A binder at this site on the PepSY domain-containing protein from Flavobacterium faces a mixed chemical problem. It has to cover hydrophobic side chains on a set of strands while accommodating arginines, an aspartate and the polar backbone of the neighbouring loops. Every structure and binding outcome described here comes from computational prediction, with nothing measured.

The target sequence is: MIEPEKAVEIVKEYLDSNKITDVIVSERVRTQTIIIPHGAMKGKELTVHTVCYDYDHPYITSAVFITINAEDGTLLYGINSTRFFEFDE

The starting binder is an antibody Fv: VH: QVQLVQSGAEVKKPGSSVKVSCKASGGTLDVPIYSWVRQAPGQGLEYLGYILDDFDLTNYNEKFKGRVTITADKSTSTAYMELSSLRSEDTAVYYCARDGGDLVTFDNGHQVWGQGTMVTVSS VL: DVVMTQSPLSLPVTLGQPASISCRSSQSVLDSDGVNMLNWFQQRPGQSPRRLIYKGSNRASGVPDRFSGSGSGTDFTLKISRVEAEDVGVYYCMQDLQRPPTFGQGTKLEIK

Predicted starting complex, target first:
């Protein structure tokens, strides 16, 4: 199991490598066991960490949620105001 | 199933502050989001901001230039909106709304509104 | 801010007849994924607002199917196929693509 703080670090690294700036990342992590709703692991029951960030600038009206496998730190899927999205690597 | 009950009406003097509460009861939401909207008498609706309760993330309408503060207390299922440096044009009914569903981005229209709180700013 | 302009501002309708309300935005409210970030709200006399339509055309929970939303980009329409007495109130469009979310000035629907 990775710690919630590591999940925040993973998301910060993801944002940096994708040049996503002008965001505030919450240090509060939601940890829960869920049935995965989207992506390669859809339908499986996993314990996940959900990390949230929001834009510091007035271009986006809602937050973005990144779901991380609590076992190994793998990025599973994200959710924004309009859709689920996946990670290519 | 979720109900939002707001605090009672307030009469305030210019330059003071007001803090309105919004208590949720019934139902459960995966990620509660509290939004605040106001309506001046005989006028339309104006957005103030929101808070993602579980993540303590806020976003405010820039028009208010730091006069608005939105907070939430998970233990009591209560959100708060504080507006400082009150002016006569801040006289309005203040509404809270809570989004339903699992996540804010996939809200299937289960949004619930409080009854509104009249704030009157006069000398 | 994105300006939302509604037409008409006053809409008297005969009971049982259709009603149509137009909303135009000063900028496109279509997001990069092709989703219109456009909402419709109803406010009955003396009540809080209620979301009717989100993301251009999706009905909120508990909203009768006589309400429908259509349009894209900058031009949107709310239709009520058969107006009922309980539909009296003020209708607002609202965009939530650009911050801050902004509302139209409202359309007052009345039974004549």
């Amino acid at each position: 199991m990775i710690e919630p703080e590591k999940a925040v670090e993973i998301v910060k690294e993801y944002l940096d490598s994708n040049k996503i700036t002008d965001v505030i990342v919450s240090e509060r992590v939601r940890t829960q066991t869920i049935i995965i709703p989207h992506g390669a692991m859809k339908g499986k029951e996993l314990t996940v960490h959900t990390v949230c960030y929001d834009y510091d600038h007035p271009y986006i009206t809602s937050a973005v949620f990144i779901t991380i496998n609590a076992e190994d730190g793998t990025l599973l899927y994200g959710i924004n105001s309009t859709r689920f999205f996946e990670f290519d690597e | 199933q979720v109900q939002l009950v707001q605090s009672g009406a307030e009469v305030k003097k210019p330059g003071s502050s007001v803090k309105v509460s919004c208590k949720a009861s019934g139902g459960t939401l995966d990620v509660p989001i509290y939004s605040w909207v106001r309506q001046a008498p005989g006028q339309g609706l104006e957005y103030l901001g929101y808070i993602l309760d579980d993540f303590d993330l806020t976003n405010y309408n820039e028009k208010f230039k730091g006069r608005v503060t939105i907070t939430a207390d998970k233990s009591t299922s209560t959100a708060y909106m504080e507006l400082s440096s009150l002016r006569s044009e801040d006289t309005a009914v203040y509404y809270c709304a809570r989004d339903g569903g699992d996540l804010v981005t996939f809200d299937n229209g289960h949004q619930v509104w409080g009854q509104g709180t009249m704030v009157t700013v006069s000398s | 801010d994105v300006v939302m302009t509604q037409s008409p501002l006053s809409l008297p309708v005969t009971l049982g007849q259709p009603a149509s309300i137009s909303c135009r935005s000063s900028q496109s409210v279509l997001d990069s994924d092709g989703v219109n970030m456009l909402n419709w709200f109803q406010q009955r006399p003396g009540q809080s607002p209620r979301r009717l339509i989100y993301k251009g055309s999706n009905r909120a929970s508990g909203v009768p199917d006589r309400f429908s939303g259509s349009g894209s980009g900058t031009d949107f329409t709310l239709k009520i196929s058969r107006v009922e007495a309980e539909d009296v109130g003020v209708y607002y469009c609202m965009q939530d693509l650009q911050r801050p979310p902004t509302f139209g000035q409202g359309t007052k629907l009345e039974i004549k």

Numbering runs sequentially along each chain, without an antibody scheme. Binder residues are marked heavy or light, and all others belong to the target. Each candidate is built from and compared with the reference, the best design so far.

The first candidate carries heavy F55->K in CDR-H2. The phenylalanine lies against target S26, R30, T50, C52 and F65, and its backbone hydrogen-bonds to S26. Computed binding goes down sharply, and the start remains the reference. No reliable pose emerges, but a flexible, charged lysine is probably a poor replacement for a ring lodged between hydrophobic side chains and an arginine.

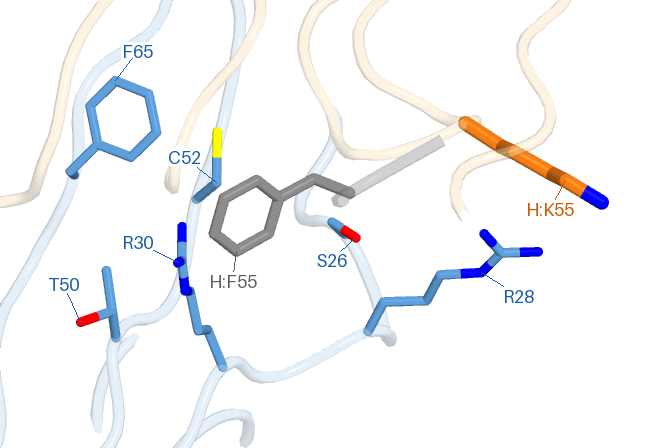
Heavy F55->K laid onto the earlier pose near target S26, R30, C52 and F65, with the old side chain gray, the new one orange and target residues blue. Throughout, dashed lines are the polar contacts of just the one model drawn; the text goes by what most predictions agree on, which may be fewer bonds.

Heavy F55->L/V104->Y changes the same phenylalanine along with a CDR-H3 valine that has no stable contact. Predicted affinity falls. The pose is again uncertain. Leucine may fill the ring's space incompletely, though the tyrosine could also contribute.

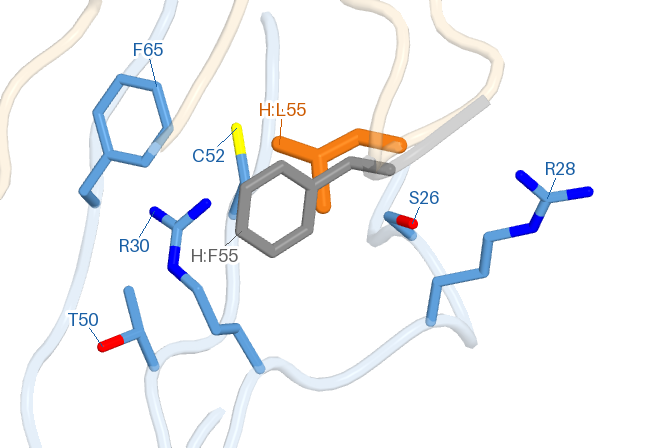
Heavy F55->L among target S26, R28, R30, T50, C52 and F65.

Heavy L29->D/V104->T replaces a CDR-H1 leucine that grazes target R30, together with that same valine. Computed binding goes up, and this becomes the reference. Heavy D29 makes no lasting contact here, whereas heavy T104 meets target I34 and P37, and heavy L103 reaches target T50. Better seating of CDR-H3 is a plausible cause, but the two substitutions cannot be separated.

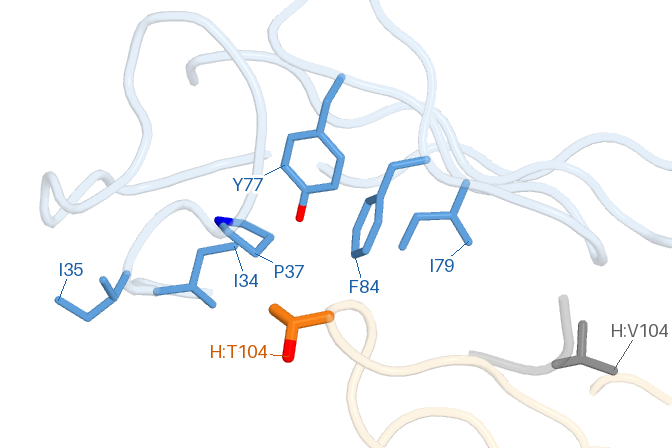
Heavy V104->T near target I34, P37 and F84, with the old binder laid onto the new pose.

Next comes heavy L52->I, at a CDR-H2 position touching target A63 and F65. Predicted affinity rises, and the substitution is kept. Isoleucine retains the contact with target F65, while heavy F55 adds one with target V51. Moving the side-chain branch closer to the backbone may help the loop settle its phenylalanine against the strands.

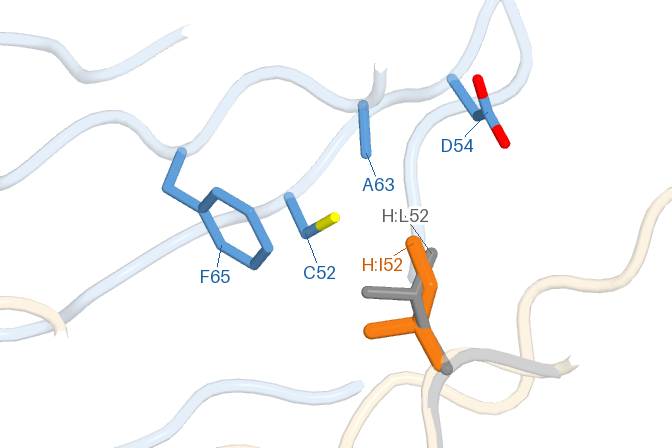
Heavy L52->I beside target C52, D54, A63 and F65.

Heavy N59->P/N108->M alters asparagines in CDR-H2 and CDR-H3 that only brush target Y55 and S81, respectively. Computed binding goes down steeply. The proline merely skims target D54 and the methionine S81, so the contacts explain little. Proline restricts the backbone and removes its amide hydrogen, which could disturb CDR-H2.

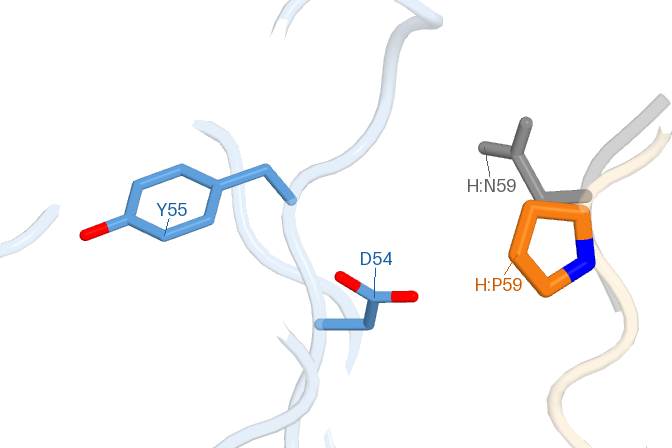
Heavy N59->P next to target D54 and Y55.

In heavy D29->Q/light K55->S, both original residues form hydrogen bonds in the current reference: the aspartate through its backbone to target R30, and the CDR-L2 lysine to the backbone of target S81. Predicted affinity is about level, so the reference stands. Glutamine keeps the backbone bond, which needs no particular side chain. Serine loses contact, but heavy N108 picks up a bond to the S81 backbone, possibly compensating.

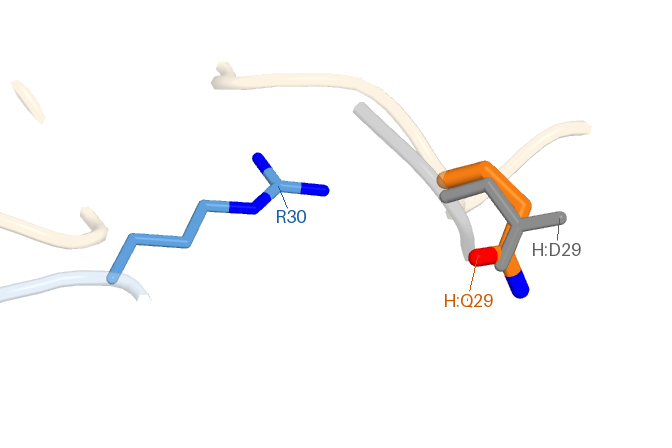
Heavy D29->Q alongside target R30.

Heavy D99->T/N108->W changes a CDR-H3 aspartate with no consistent contact and the asparagine at the edge of target S81. Computed binding goes up, and both substitutions carry forward. The threonine stays clear of the target, but the tryptophan spreads across target F65, I79, N80 and S81. Heavy T104 trades target I34 for F84, and heavy L103 releases target T50 and Y77. Covering hydrophobic surface with a broad indole ring is the likely benefit, although removing the aspartate may matter too.

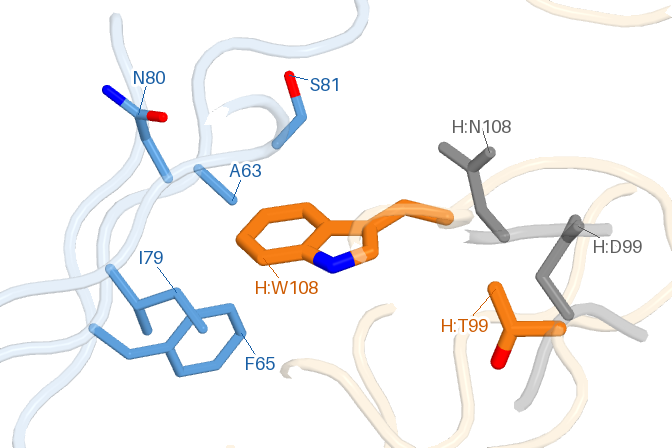
Heavy D99->T/N108->W with target F65, I79, N80 and S81, the old binder laid onto the new pose.

Heavy D53->H/W108->P replaces that tryptophan and a CDR-H2 aspartate that scarcely reaches target R28. Predicted affinity falls. Histidine remains just as peripheral, proline has no steady partner, and heavy L103 and T104 return to their earlier contacts. This fits a useful role for the indole, with proline's backbone constraint a possible further cost.

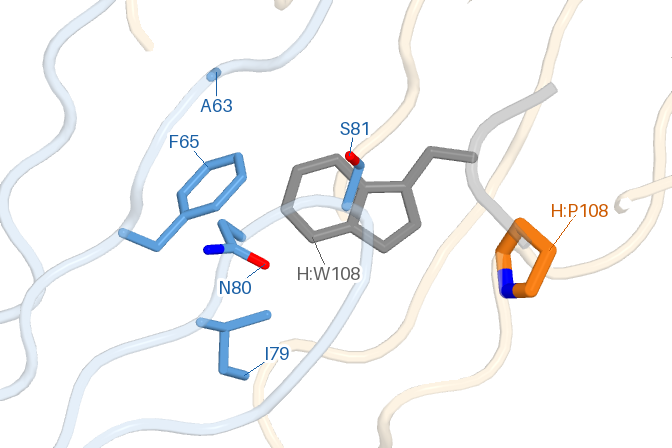
Heavy W108->P near target A63, F65, I79, N80 and S81.

Heavy D30->I/L57->D pairs a CDR-H1 position lightly touching target R30 with a CDR-H2 leucine resting on target S26, C52 and Y53. Here computed binding goes down. The isoleucine still only grazes R30, while the new aspartate sits close to target D54. Heavy V31 also loses target F65, and heavy D56 its salt bridge to target R28. Repulsion between like charges, on top of lost hydrophobic contact, is a reasonable explanation.

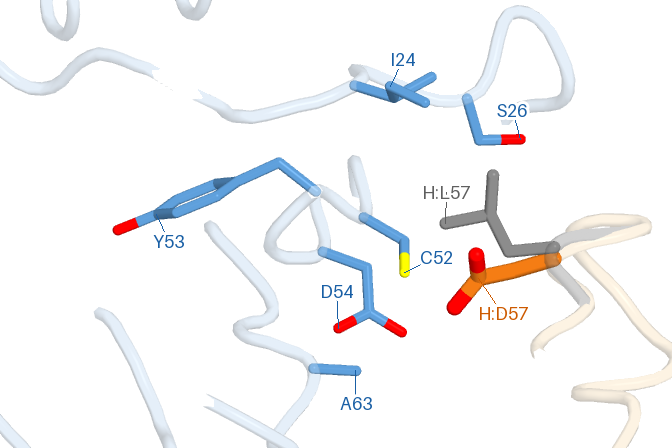
Heavy L57->D among target S26, C52, Y53 and D54.

The next candidate is heavy F55->L/light D31->L. By now the phenylalanine contacts target S26, R28, R30, T50, V51, C52 and F65, while the CDR-L1 aspartate just brushes target T82. Predicted affinity falls. Light L31 rests against T82, but heavy L55 keeps only R28, C52 and its backbone bond to S26. As with the earlier leucine here, hydrophobicity alone seems unable to replace the ring's size and shape.

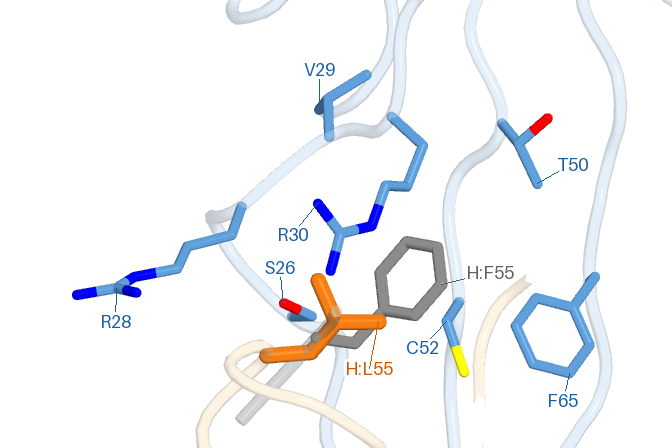
Heavy F55->L surrounded by target S26, R28, R30, T50, C52 and F65.

Light L97->I changes a CDR-L3 leucine in glancing contact with target Y59 and I60. Computed binding goes up, making this the new reference. Isoleucine itself only skims target P58, Y59 and T61, but light R99 gains a hydrogen bond to the T61 backbone. The benefit may therefore be indirect, as at heavy position 52, with a beta-branched residue helping to position a neighbour.

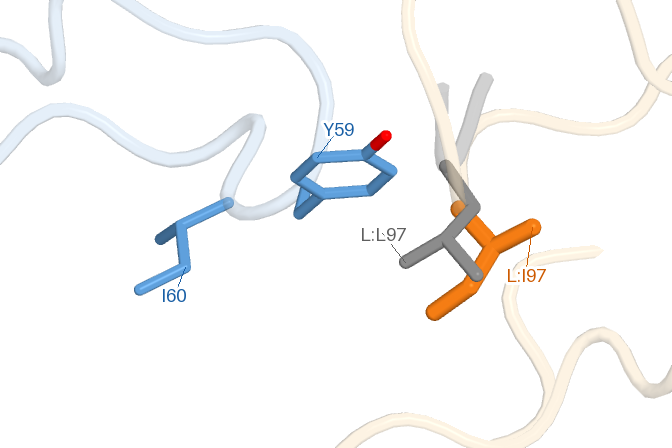
Light L97->I beside target Y59 and I60.

Heavy I52->L/L57->Q exchanges the isoleucine on target F65 and the leucine on target S26, C52 and Y53. Predicted affinity falls by a wide margin. Heavy L52 still meets F65, and the glutamine touches target D54 and hydrogen-bonds to the backbone of target I24 and S26, while heavy F55 loses target R28. The new bonds apparently cannot offset undoing an earlier gain and removing a hydrophobic side chain, perhaps because polar groups must shed water to form them.

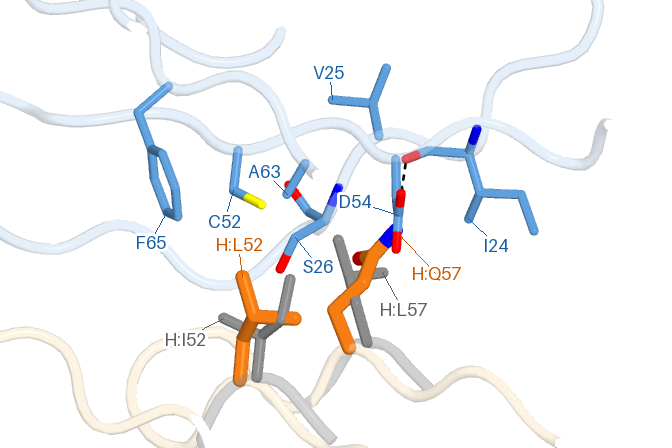
Heavy I52->L/L57->Q with target I24, S26, C52, D54 and F65.

Heavy T104->W/F106->W enlarges two CDR-H3 residues: the threonine on target F84, and the phenylalanine lying along target I79 and S81 through F84. Computed binding goes down. Heavy W106 keeps the same partners and heavy W104 adds target P37, although heavy D30 loses a salt bridge to target R30. These contacts give no clear explanation, but the bulkier rings may strain the loop.

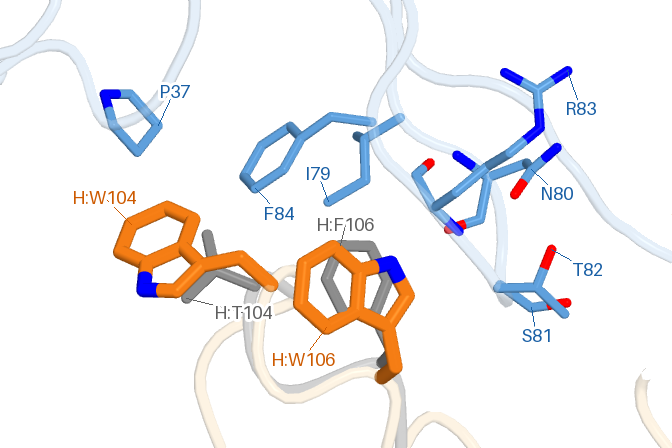
Heavy T104->W/F106->W near target P37, I79, T82, R83 and F84.

Heavy W108->L/light R99->Q replaces the tryptophan spanning target F65 and I79 through S81, plus a CDR-L3 arginine. That arginine forms a salt bridge with target D54 and hydrogen bonds with the backbone of target Y55, H57, P58 and T61. Predicted affinity falls sharply. Leucine hardly reaches S81, and glutamine manages only contact with P58 and a backbone bond to T61. Light D96 also loses its bond to T61, and heavy D30 its salt bridge. Both substitutions probably contribute.

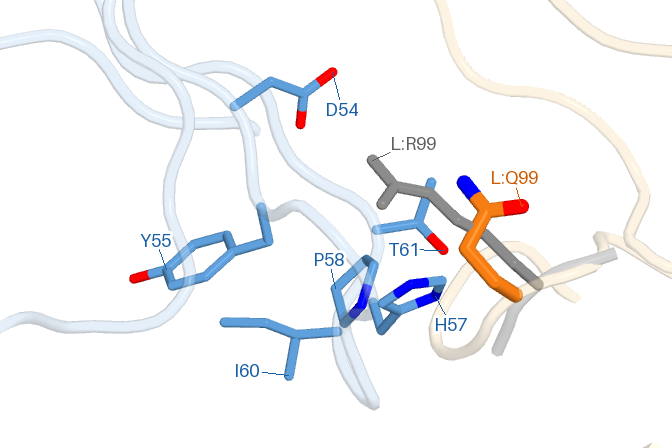
Light R99->Q among target D54, Y55, H57, P58, I60 and T61.

Heavy T104->F/light R99->L changes the same arginine along with the threonine on target F84. Computed binding goes down a long way. Phenylalanine contacts target P37, I79 and F84, and leucine lies against target P58 and Y59, but the arginine's polar network is gone. So are the heavy D30 salt bridge and the contact of light Q98 with Y59. Both candidates lacking the arginine fare badly, suggesting that its charge and hydrogen-bond donors are hard to replace.

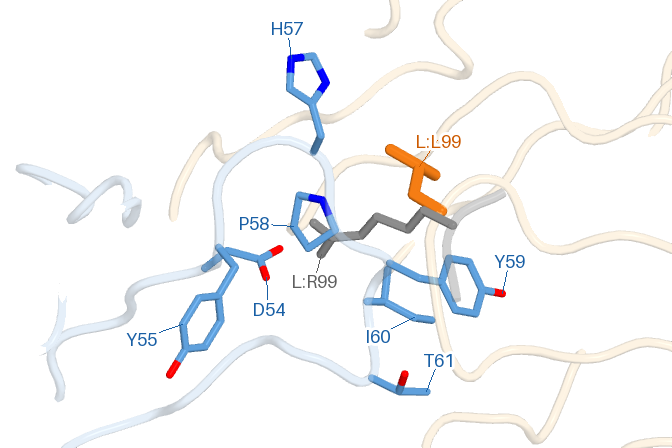
Light R99->L with target D54, Y55, H57, P58, Y59 and T61.

Heavy D54->E lengthens a CDR-H2 aspartate that forms a salt bridge with target R30. Predicted affinity is essentially unchanged, and the reference stays. Glutamate keeps the bridge and leans on R30, while heavy I52 gains target C52. Against that, heavy D30 loses its own bridge and heavy K74 brings a positive charge near R30, so the effects may cancel.

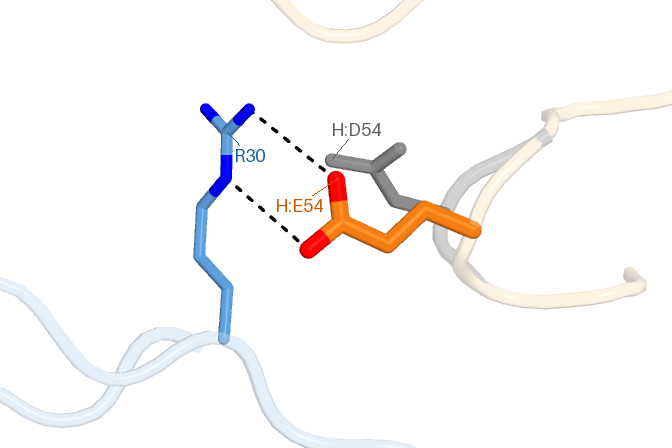
Heavy D54->E next to target R30.

The best design overall carries heavy L29->D/L52->I/D99->T/V104->T/N108->W and light L97->I. Its computed binding is far above that of the start, and its interface is predicted with confidence.

Its sequence is: VH: QVQLVQSGAEVKKPGSSVKVSCKASGGTDDVPIYSWVRQAPGQGLEYLGYIIDDFDLTNYNEKFKGRVTITADKSTSTAYMELSSLRSEDTAVYYCARTGGDLTTFDWGHQVWGQGTMVTVSS VL: DVVMTQSPLSLPVTLGQPASISCRSSQSVLDSDGVNMLNWFQQRPGQSPRRLIYKGSNRASGVPDRFSGSGSGTDFTLKISRVEAEDVGVYYCMQDIQRPPTFGQGTKLEIK

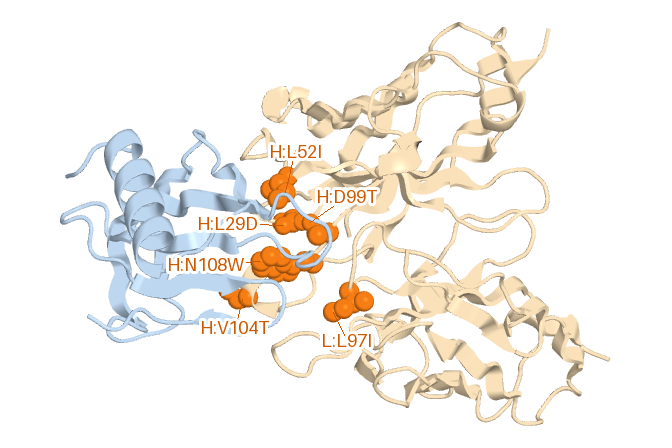
The whole final complex, with the target pale blue, the binder pale orange and side chains that differ from the start as orange spheres.

The predictions favor well-fitted hydrophobic cover for the target's strands. Around target C52 and F65, that means phenylalanine at heavy 55, supported by isoleucine at heavy 52 and leucine at heavy 57. Toward target I79 and F84, it means tryptophan at heavy 108, phenylalanine at heavy 106 and a small threonine at heavy 104, although these CDR-H3 preferences rest on paired substitutions.

Around that core, they favor complementary charge: arginine at light 99 for target D54 and the adjoining loop backbone, with isoleucine nearby at light 97. Acidic residues at heavy 30, 54 and 56 and light 33 face the target's arginines, and either acid serves at heavy 54. The changes to avoid are those that accompany lower predicted affinity: losing the ring at heavy 55 or 108, replacing light R99, making heavy 57 polar or acidic, introducing proline at heavy 59, and adding aromatic bulk at heavy 104 and 106.